Target, an Acinetobacter DUF4065 domain-containing protein: MAYSALQVANRIIEKGREKGLYFTQMQLLKLVYIAHGWYLAVSDAPLINNQVEAWKYGPVISDLYQVVKVFGSEQIKGDLINNPVAFSDDAETVMDFVIRNYGSFSAFKLSEITHAPNTPWSETFNQDGGWAEVITNGAIQKHYRELYKQYFN

Starting design, a 68-residue minibinder: DMDAWDILWDILKVLQKILDKLQAEYAKVKNKNSKKAKKIKKEIDKVESVMSVIDKKMFKVFQEEYDR

Predicted structure:
Amino acid sequence: MAYSALQVANRIIEKGREKGLYFTQMQLLKLVYIAHGWYLAVSDAPLINNQVEAWKYGPVISDLYQVVKVFGSEQIKGDLINNPVAFSDDAETVMDFVIRNYGSFSAFKLSEITHAPNTPWSETFNQDGGWAEVITNGAIQKHYRELYKQYFN
Amino acid sequence: DMDAWDILWDILKVLQKILDKLQAEYAKVKNKNSKKAKKIKKEIDKVESVMSVIDKKMFKVFQEEYDR
Repeated sequence: MAYSALQVANRIIEKGREKGLYFTQMQLLKLVYIAHGWYLAVSDAPLINNQVEAWKYGPVISDLYQVVKVFGSEQIKGDLINNPVAFSDDAETVMDFVIRNYGSFSAFKLSEITHAPNTPWSETFNQDGGWAEVITNGAIQKHYRELYKQYFN
Repeated sequence: DMDAWDILWDILKVLQKILDKLQAEYAKVKNKNSKKAKKIKKEIDKVESVMSVIDKKMFKVFQEEYDR
């Protein structure tokens, strides 16, 4: 069962705070996307039910951006939602993995990772200018399954 | 044609390499309270401060593009 990007973002904020990590909205957007990718790879199911779009400057979960853009360039210090949901053990494990491996990266580093050649973003964003196409879960899953093979085979 | 975002991105790339080198040098210093360690830490702080300003400018470029 998929969660909203906002629910996942809130859980990532909670987990980050436990480790003394605070995120800007740009970091958060990329961390949720990365968590979704790893979850697709290891659980063969989407983590979030929201669309991911290929924008000029990287993948964007537009529904989440609309909520967190009010924070501007500032680190997000509080909770995003009042009623956090329970996550499956698999989702918790993936988010813990993402915090451990990506949580200390700058927004620049996270953008570099998700904006690079041979990523779902680059394969989708091959059109000139304007609004980007949806990055499909299939494209994201394929990429993160290849990463999984590299790290765990 | 490079736009403002591309220019800022390239600046951050250079600063990240400098930061990586400074952090590596800091890790080699055995005594973190030494004058050498404190000098390196000051340089790290300066680089991070500049990177923070650049990050904020890049966010503005992103926001202007996304919000149309």

The site had two main parts. Binder helix 1 laid W9, L12 and Q16 against the target helix carrying F108, with W5 reaching target Y57 and H115. Binder helix 2 set F59 beside target Q25, M26 and G72, and spread F62 and Y66 over a largely aromatic patch of target W55, Y57, V60 and Y65. At the edges, binder D3 and D67 formed salt bridges with target K56 and K69, respectively. All structures and outcomes here were computed predictions, not laboratory measurements.

## Variant 1: Q63K

The first mutation modeled was Q63K, and it appeared to leave binding about the same. In helix 2, the glutamine only grazed target Y65 and K69, and the lysine only grazed Y65, so there was probably little to lose. The starting sequence remained the working design.

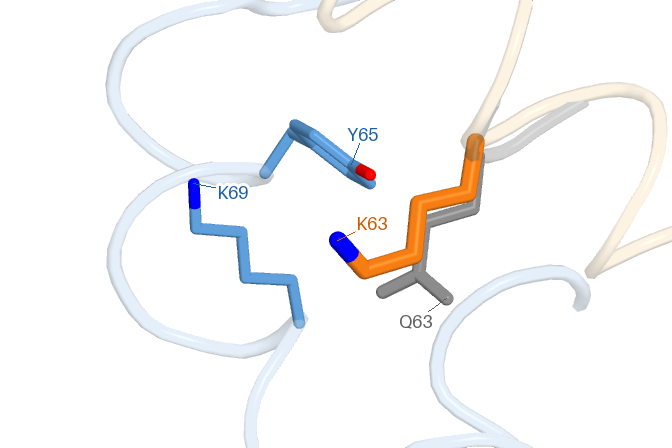
Q63K beside target Y65 and K69, with the old side chain gray, the new one orange and target residues blue. Dashes in these pictures mark polar contacts in a single prediction; only those that persist from model to model count as bonds in the text.

## Variant 2: L12A

L12A was a winner for predicted binding. Alanine kept this helix 1 position against target F108. Binder K13 now met that ring too, Q16 gained a hydrogen bond to target S106, and D55 reached target A107, while W5 left target H115. The smaller side chain may have let the binder settle closer around F108. L12A entered the working design.

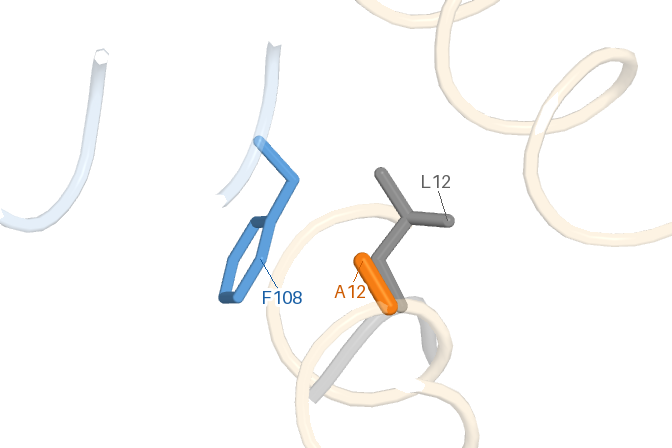
L12A beside target F108.

## Variant 3: F59I

The predicted affinity of F59I came out far ahead of the working design. Isoleucine, in helix 2, kept the phenylalanine's contacts with target Q25, M26 and S73, gave up Y65 and G72, and added T24. Binder Q63 now lay against target Q25 and Y65 and hydrogen-bonded to Q25, although Q16 lost its bond to target S106. Removing the ring plausibly made room for Q63 while preserving a hydrophobic contact with M26. F59I was carried forward.

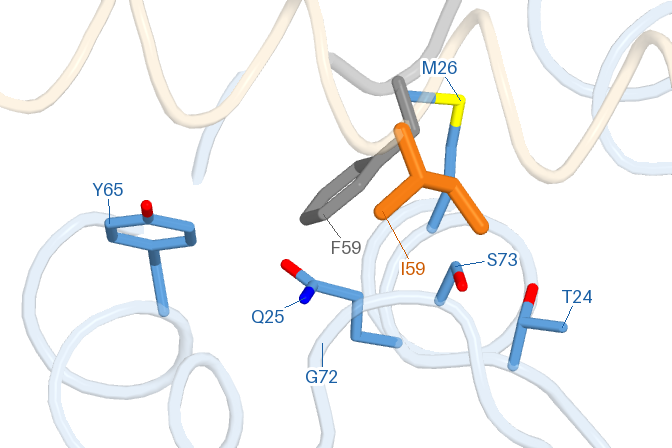
F59I among target T24, Q25, M26, Y65, G72 and S73.

## Variant 4: Y66D

According to the model, Y66D likely diminished binding greatly. Near the end of helix 2, the tyrosine had covered target W55, V60 and Y65 and hydrogen-bonded to E53 and S62. Aspartate still met target W55 and Y65, bonding to the latter, but lost the rest, and binder Q63 came away from target Q25. A short, charged group was probably a poor cover for this hydrophobic patch.

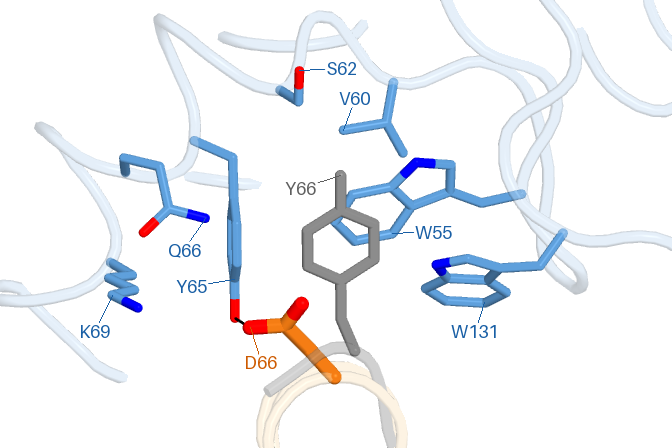
Y66D with target W55, V60, S62, Y65 and their neighbors.

## Variant 5: K13S+I59A+F62M+Y66H

For K13S+I59A+F62M+Y66H, the computed outcome was strongly negative for binding. S13 still touched target F108, and M62 kept most of the phenylalanine's partners, trading target V60 for Y57. However, A59 retained only a faint contact with target M26, and H66 met only target W55, without the tyrosine's hydrogen bonds. Lost coverage at 59 and 66 seemed the likeliest cause, though this variant could not separate the mutations.

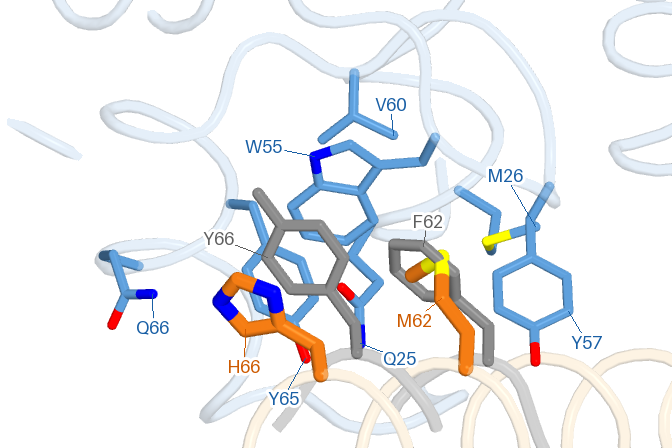
F62M and Y66H with target M26, W55, Y57, V60, Y65 and their neighbors.

## Variant 6: D55S

In the prediction, D55S looked like a far worse binder than the working design. From helix 2, the aspartate had hydrogen-bonded to the backbone of target A107 and F108, whereas serine made no lasting contact. A carboxylate suits the exposed backbone NH groups at the start of a helix, and serine was probably too short to take over that role, besides lacking the charge.

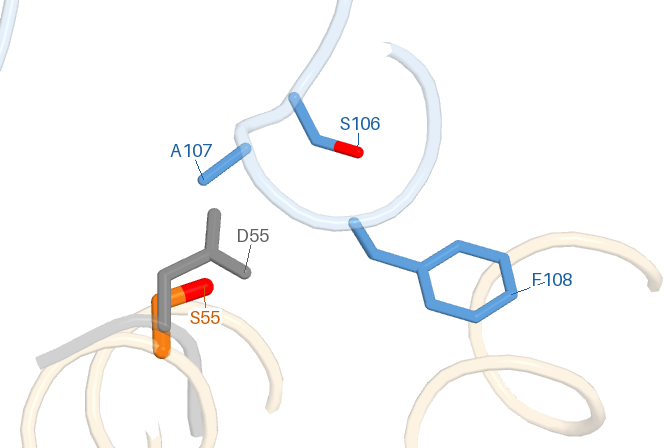
D55S beside target S106, A107 and F108.

## Variant 7: Q63K

Q63K was modeled again, now alongside L12A+F59I, and it appeared to impair binding severely. By this stage the glutamine hydrogen-bonded to target Q25, Y65 and the backbone of K69. Lysine made none of those bonds and only skimmed Y65. The mutation that had been harmless in variant 1 was presumably costly now because the glutamine had acquired a job.

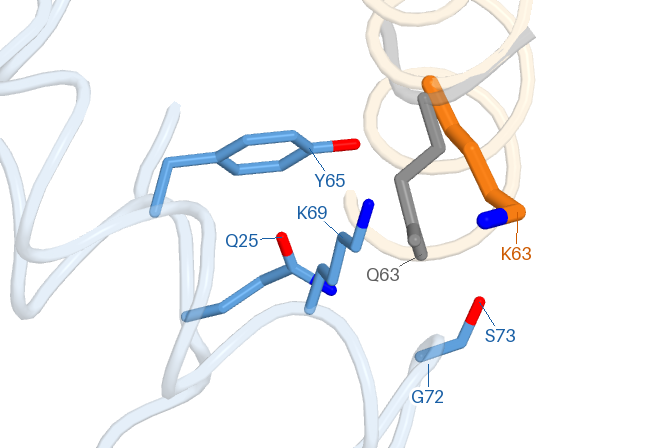
Q63K among target Q25, Y65, K69, G72 and S73.

## Variant 8: Y66G

Y66G was a loser for predicted binding. Glycine left only slight contact with target W55 and Y65, and the hydrogen bonds to target E53 and S62 disappeared. The setback was smaller than with Y66D, suggesting that losing the ring was one cost and putting a charge in its place was another.

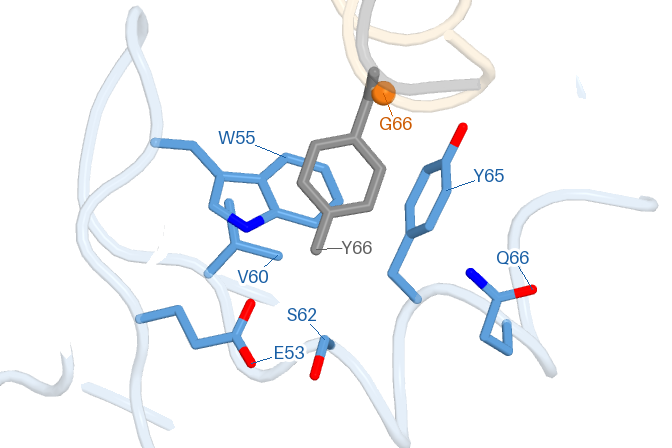
Y66G with target E53, W55, V60, S62, Y65 and Q66.

## Variant 9: Q63W

Set against the working design, the computed affinity of Q63W came out behind. Tryptophan kept a hydrogen bond to target Q25 and extended to M26, L29 and V60, but lost the bonds to Y65 and the K69 backbone. Binder F62 also lost contact with target Y65. The added hydrophobic surface apparently did not repay the missing polar bonds and the disturbed neighbor.

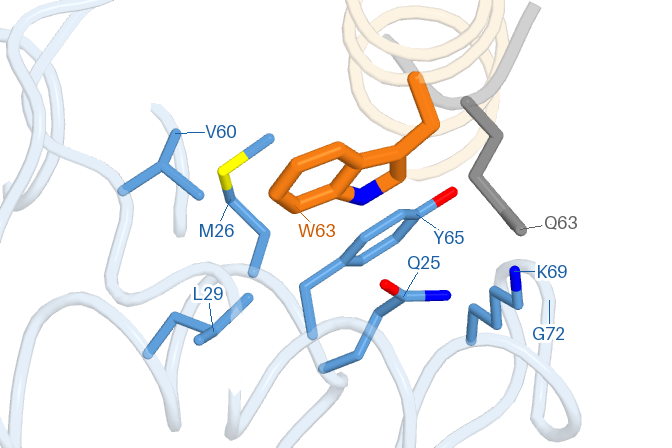
Q63W among target Q25, M26, L29, V60, Y65, K69 and G72.

## Variant 10: V53A+D55E+M58L+I59Y

The model indicated that V53A+D55E+M58L+I59Y, all in helix 2, likely weakened binding a great deal. Position 53 stayed off the target and 58 stayed marginal. E55 kept the backbone bond to target F108 but exchanged the one to A107 for a bond to S106. Y59 hydrogen-bonded to target Q25 and the K69 backbone, while binder Q63 lost its hold on Q25. A ring at 59 may again have crowded Q63, but no mutation was isolated.

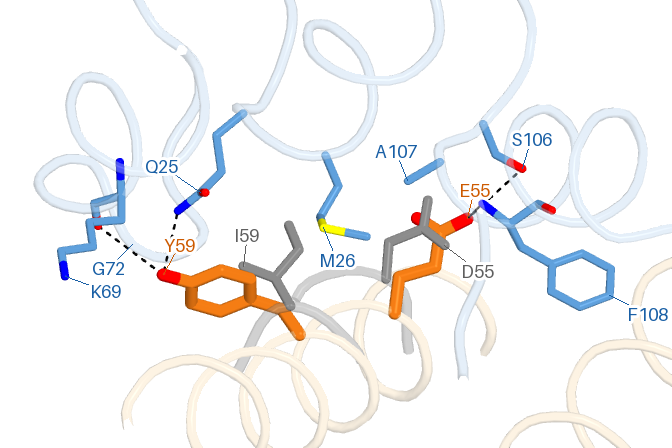
I59Y and D55E with target Q25, M26, K69, G72, S106, A107 and F108.

## Variant 11: E65D

The computed effect of E65D on binding was essentially flat. The glutamate, late in helix 2, had rested against target W55 and Y57. Aspartate kept W55, left Y57 and formed a salt bridge with target K56. The gain and loss may have canceled, and the working design kept E65.

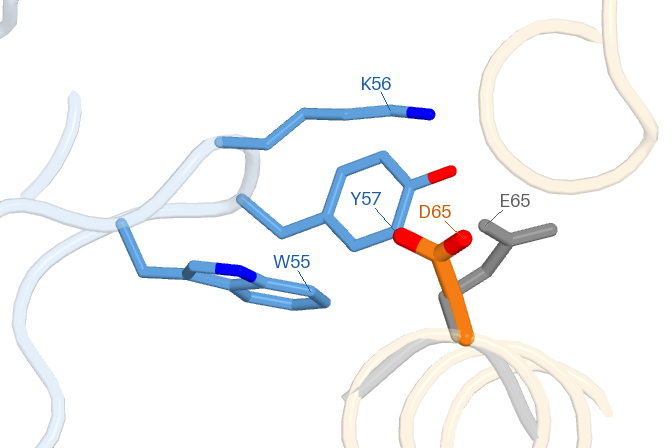
E65D beside target W55, K56 and Y57.

## Variant 12: W5L+W9Y+Q16P+K56S

As modeled, W5L+W9Y+Q16P+K56S looked like a much poorer binder than the working design. Previously W5 had met target M26 and Y57, W9 target F108, S111, E112 and H115, Q16 target F108 and K109, and binder K56 target S73. The variant could not be placed reliably on the target, so there were no new contacts to interpret. Shrinking both tryptophans and putting a proline into helix 1 were each plausible causes.

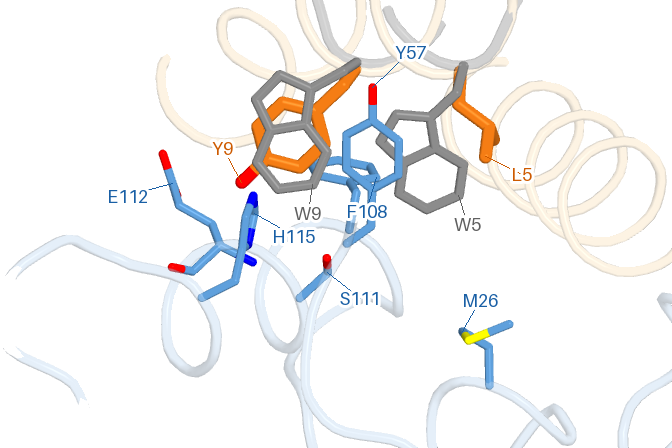
W9Y and W5L with target M26, Y57, F108, S111, E112 and H115.

## Variant 13: W5F

W5F was modeled next and appeared to impair binding sharply. In helix 1, the tryptophan had spanned target M26 and Y57, while phenylalanine reached only Y57. Binder D6 and W9 picked up Y57 contacts, but Q63, E65 and Y66 each lost an interaction. Aromatic character alone seemed insufficient here, and the larger indole may also have helped seat helix 2.

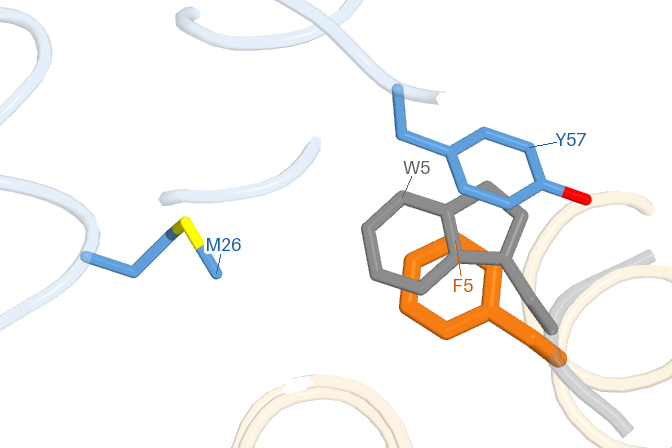
W5F beside target M26 and Y57.

## Variant 14: E65V

E65V was about neutral for predicted binding. Valine leaned on target W55 and Y57 just as glutamate had, suggesting that the charge at 65 contributed little in this setting. The mutation was not kept.

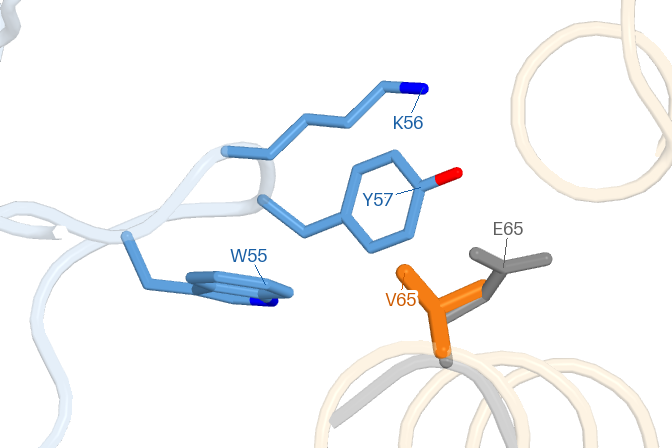
E65V beside target W55, K56 and Y57.

## Variant 15: K13S

The expected affinity of K13S came out roughly even with the working design. Lysine and serine both touched target F108 from helix 1, so neither length nor positive charge seemed important here. The working design was unchanged.

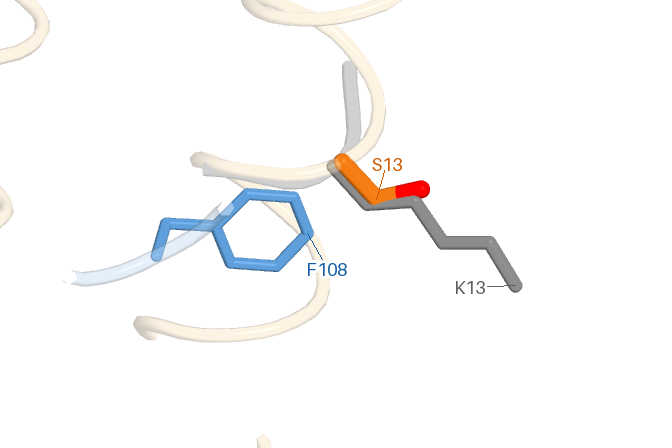
K13S beside target F108.

## Variant 16: D3S+K13S+F62M+E65D

By the model's account, D3S+K13S+F62M+E65D likely enhanced binding. In the binder's N-terminal loop, D3 had formed a salt bridge with target K56 and a hydrogen bond to Y57. Serine let go of both, and D65 took them over. M62 rested on target Y57 in place of M26, W55, V60 and Y65, while S13 only brushed target F108. Elsewhere, binder M51 reached F108, Y66 bonded to the target Y57 backbone, and Q63 shifted from target Y65 toward K69.

K13S and E65D had each been neutral alone, and D3S and F62M were never tried singly, so the gain could be credited only to the set. All four entered the working design.

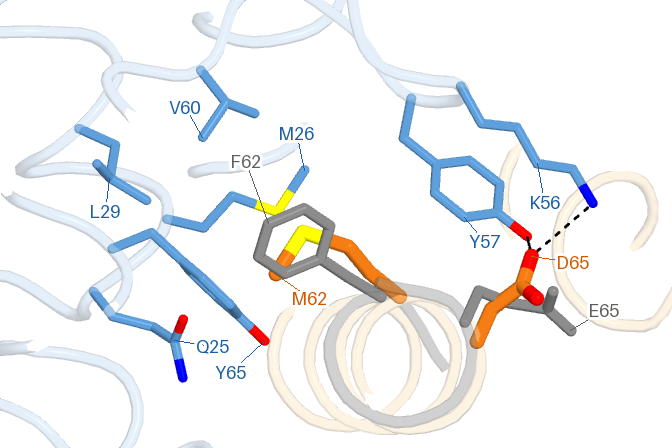
F62M and E65D with target Q25, M26, L29, K56, Y57, V60 and Y65.

## Variant 17: D65Q

Computed against the new working design, D65Q was strongly negative for binding. Glutamine lay against target Y57 and W131 but lost the salt bridge to target K56 and the hydrogen bond to Y57. Removing the charge at 65 had been tolerated in variant 14, when binder D3 was available to pair with target K56. With D3 gone, that pairing probably depended on D65, which was retained.

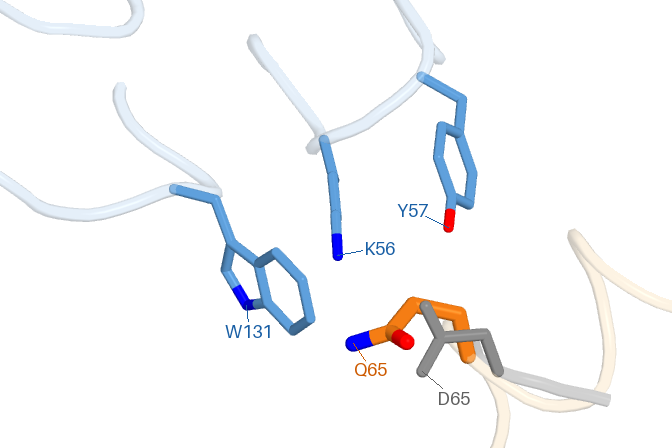
D65Q beside target K56, Y57 and W131.

## Final design

The best design was variant 16, carrying D3S+L12A+K13S+F59I+F62M+E65D. It was predicted to bind far better than the start, with a confidently modeled interface.

Final sequence: DMSAWDILWDIASVLQKILDKLQAEYAKVKNKNSKKAKKIKKEIDKVESVMSVIDKKMIKVMQEDYDR

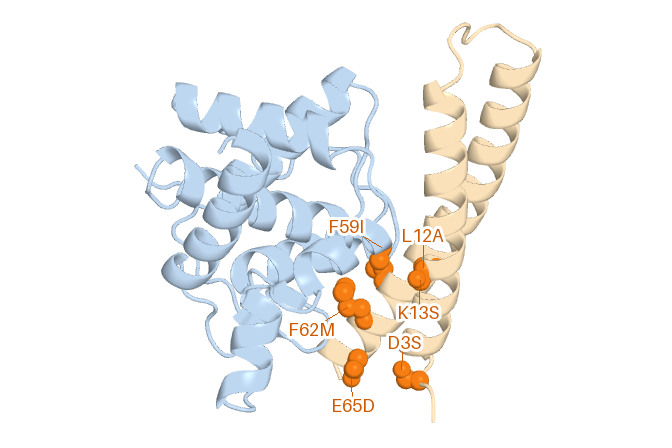
The whole final complex, with the target pale blue, the binder pale orange and side chains that differ from the start as orange spheres.

## What the target wanted

Around target F108, the predictions favored alanine over leucine at binder position 12 and an aspartate at 55 to bond to the target backbone. Binder W9 and Q16 also covered this helix but were never mutated alone, and position 13 accepted lysine or serine.

Around target Q25 and M26, they favored a compact, branched isoleucine at 59, a hydrogen-bonding glutamine at 63, and a tryptophan at 5 spanning target M26 and Y57. The aromatic patch was best served by tyrosine at 66, while methionine at 62 was supported only in combination. Target K56 appeared to need an acidic partner, supplied in the end by binder D65.

The changes to avoid, by these predictions, were shrinking W5, replacing D55 with serine, putting an aromatic ring at 59, swapping an engaged Q63 for lysine or tryptophan, removing the ring at 66 (especially for an acid), and neutralizing 65 once D3 was gone.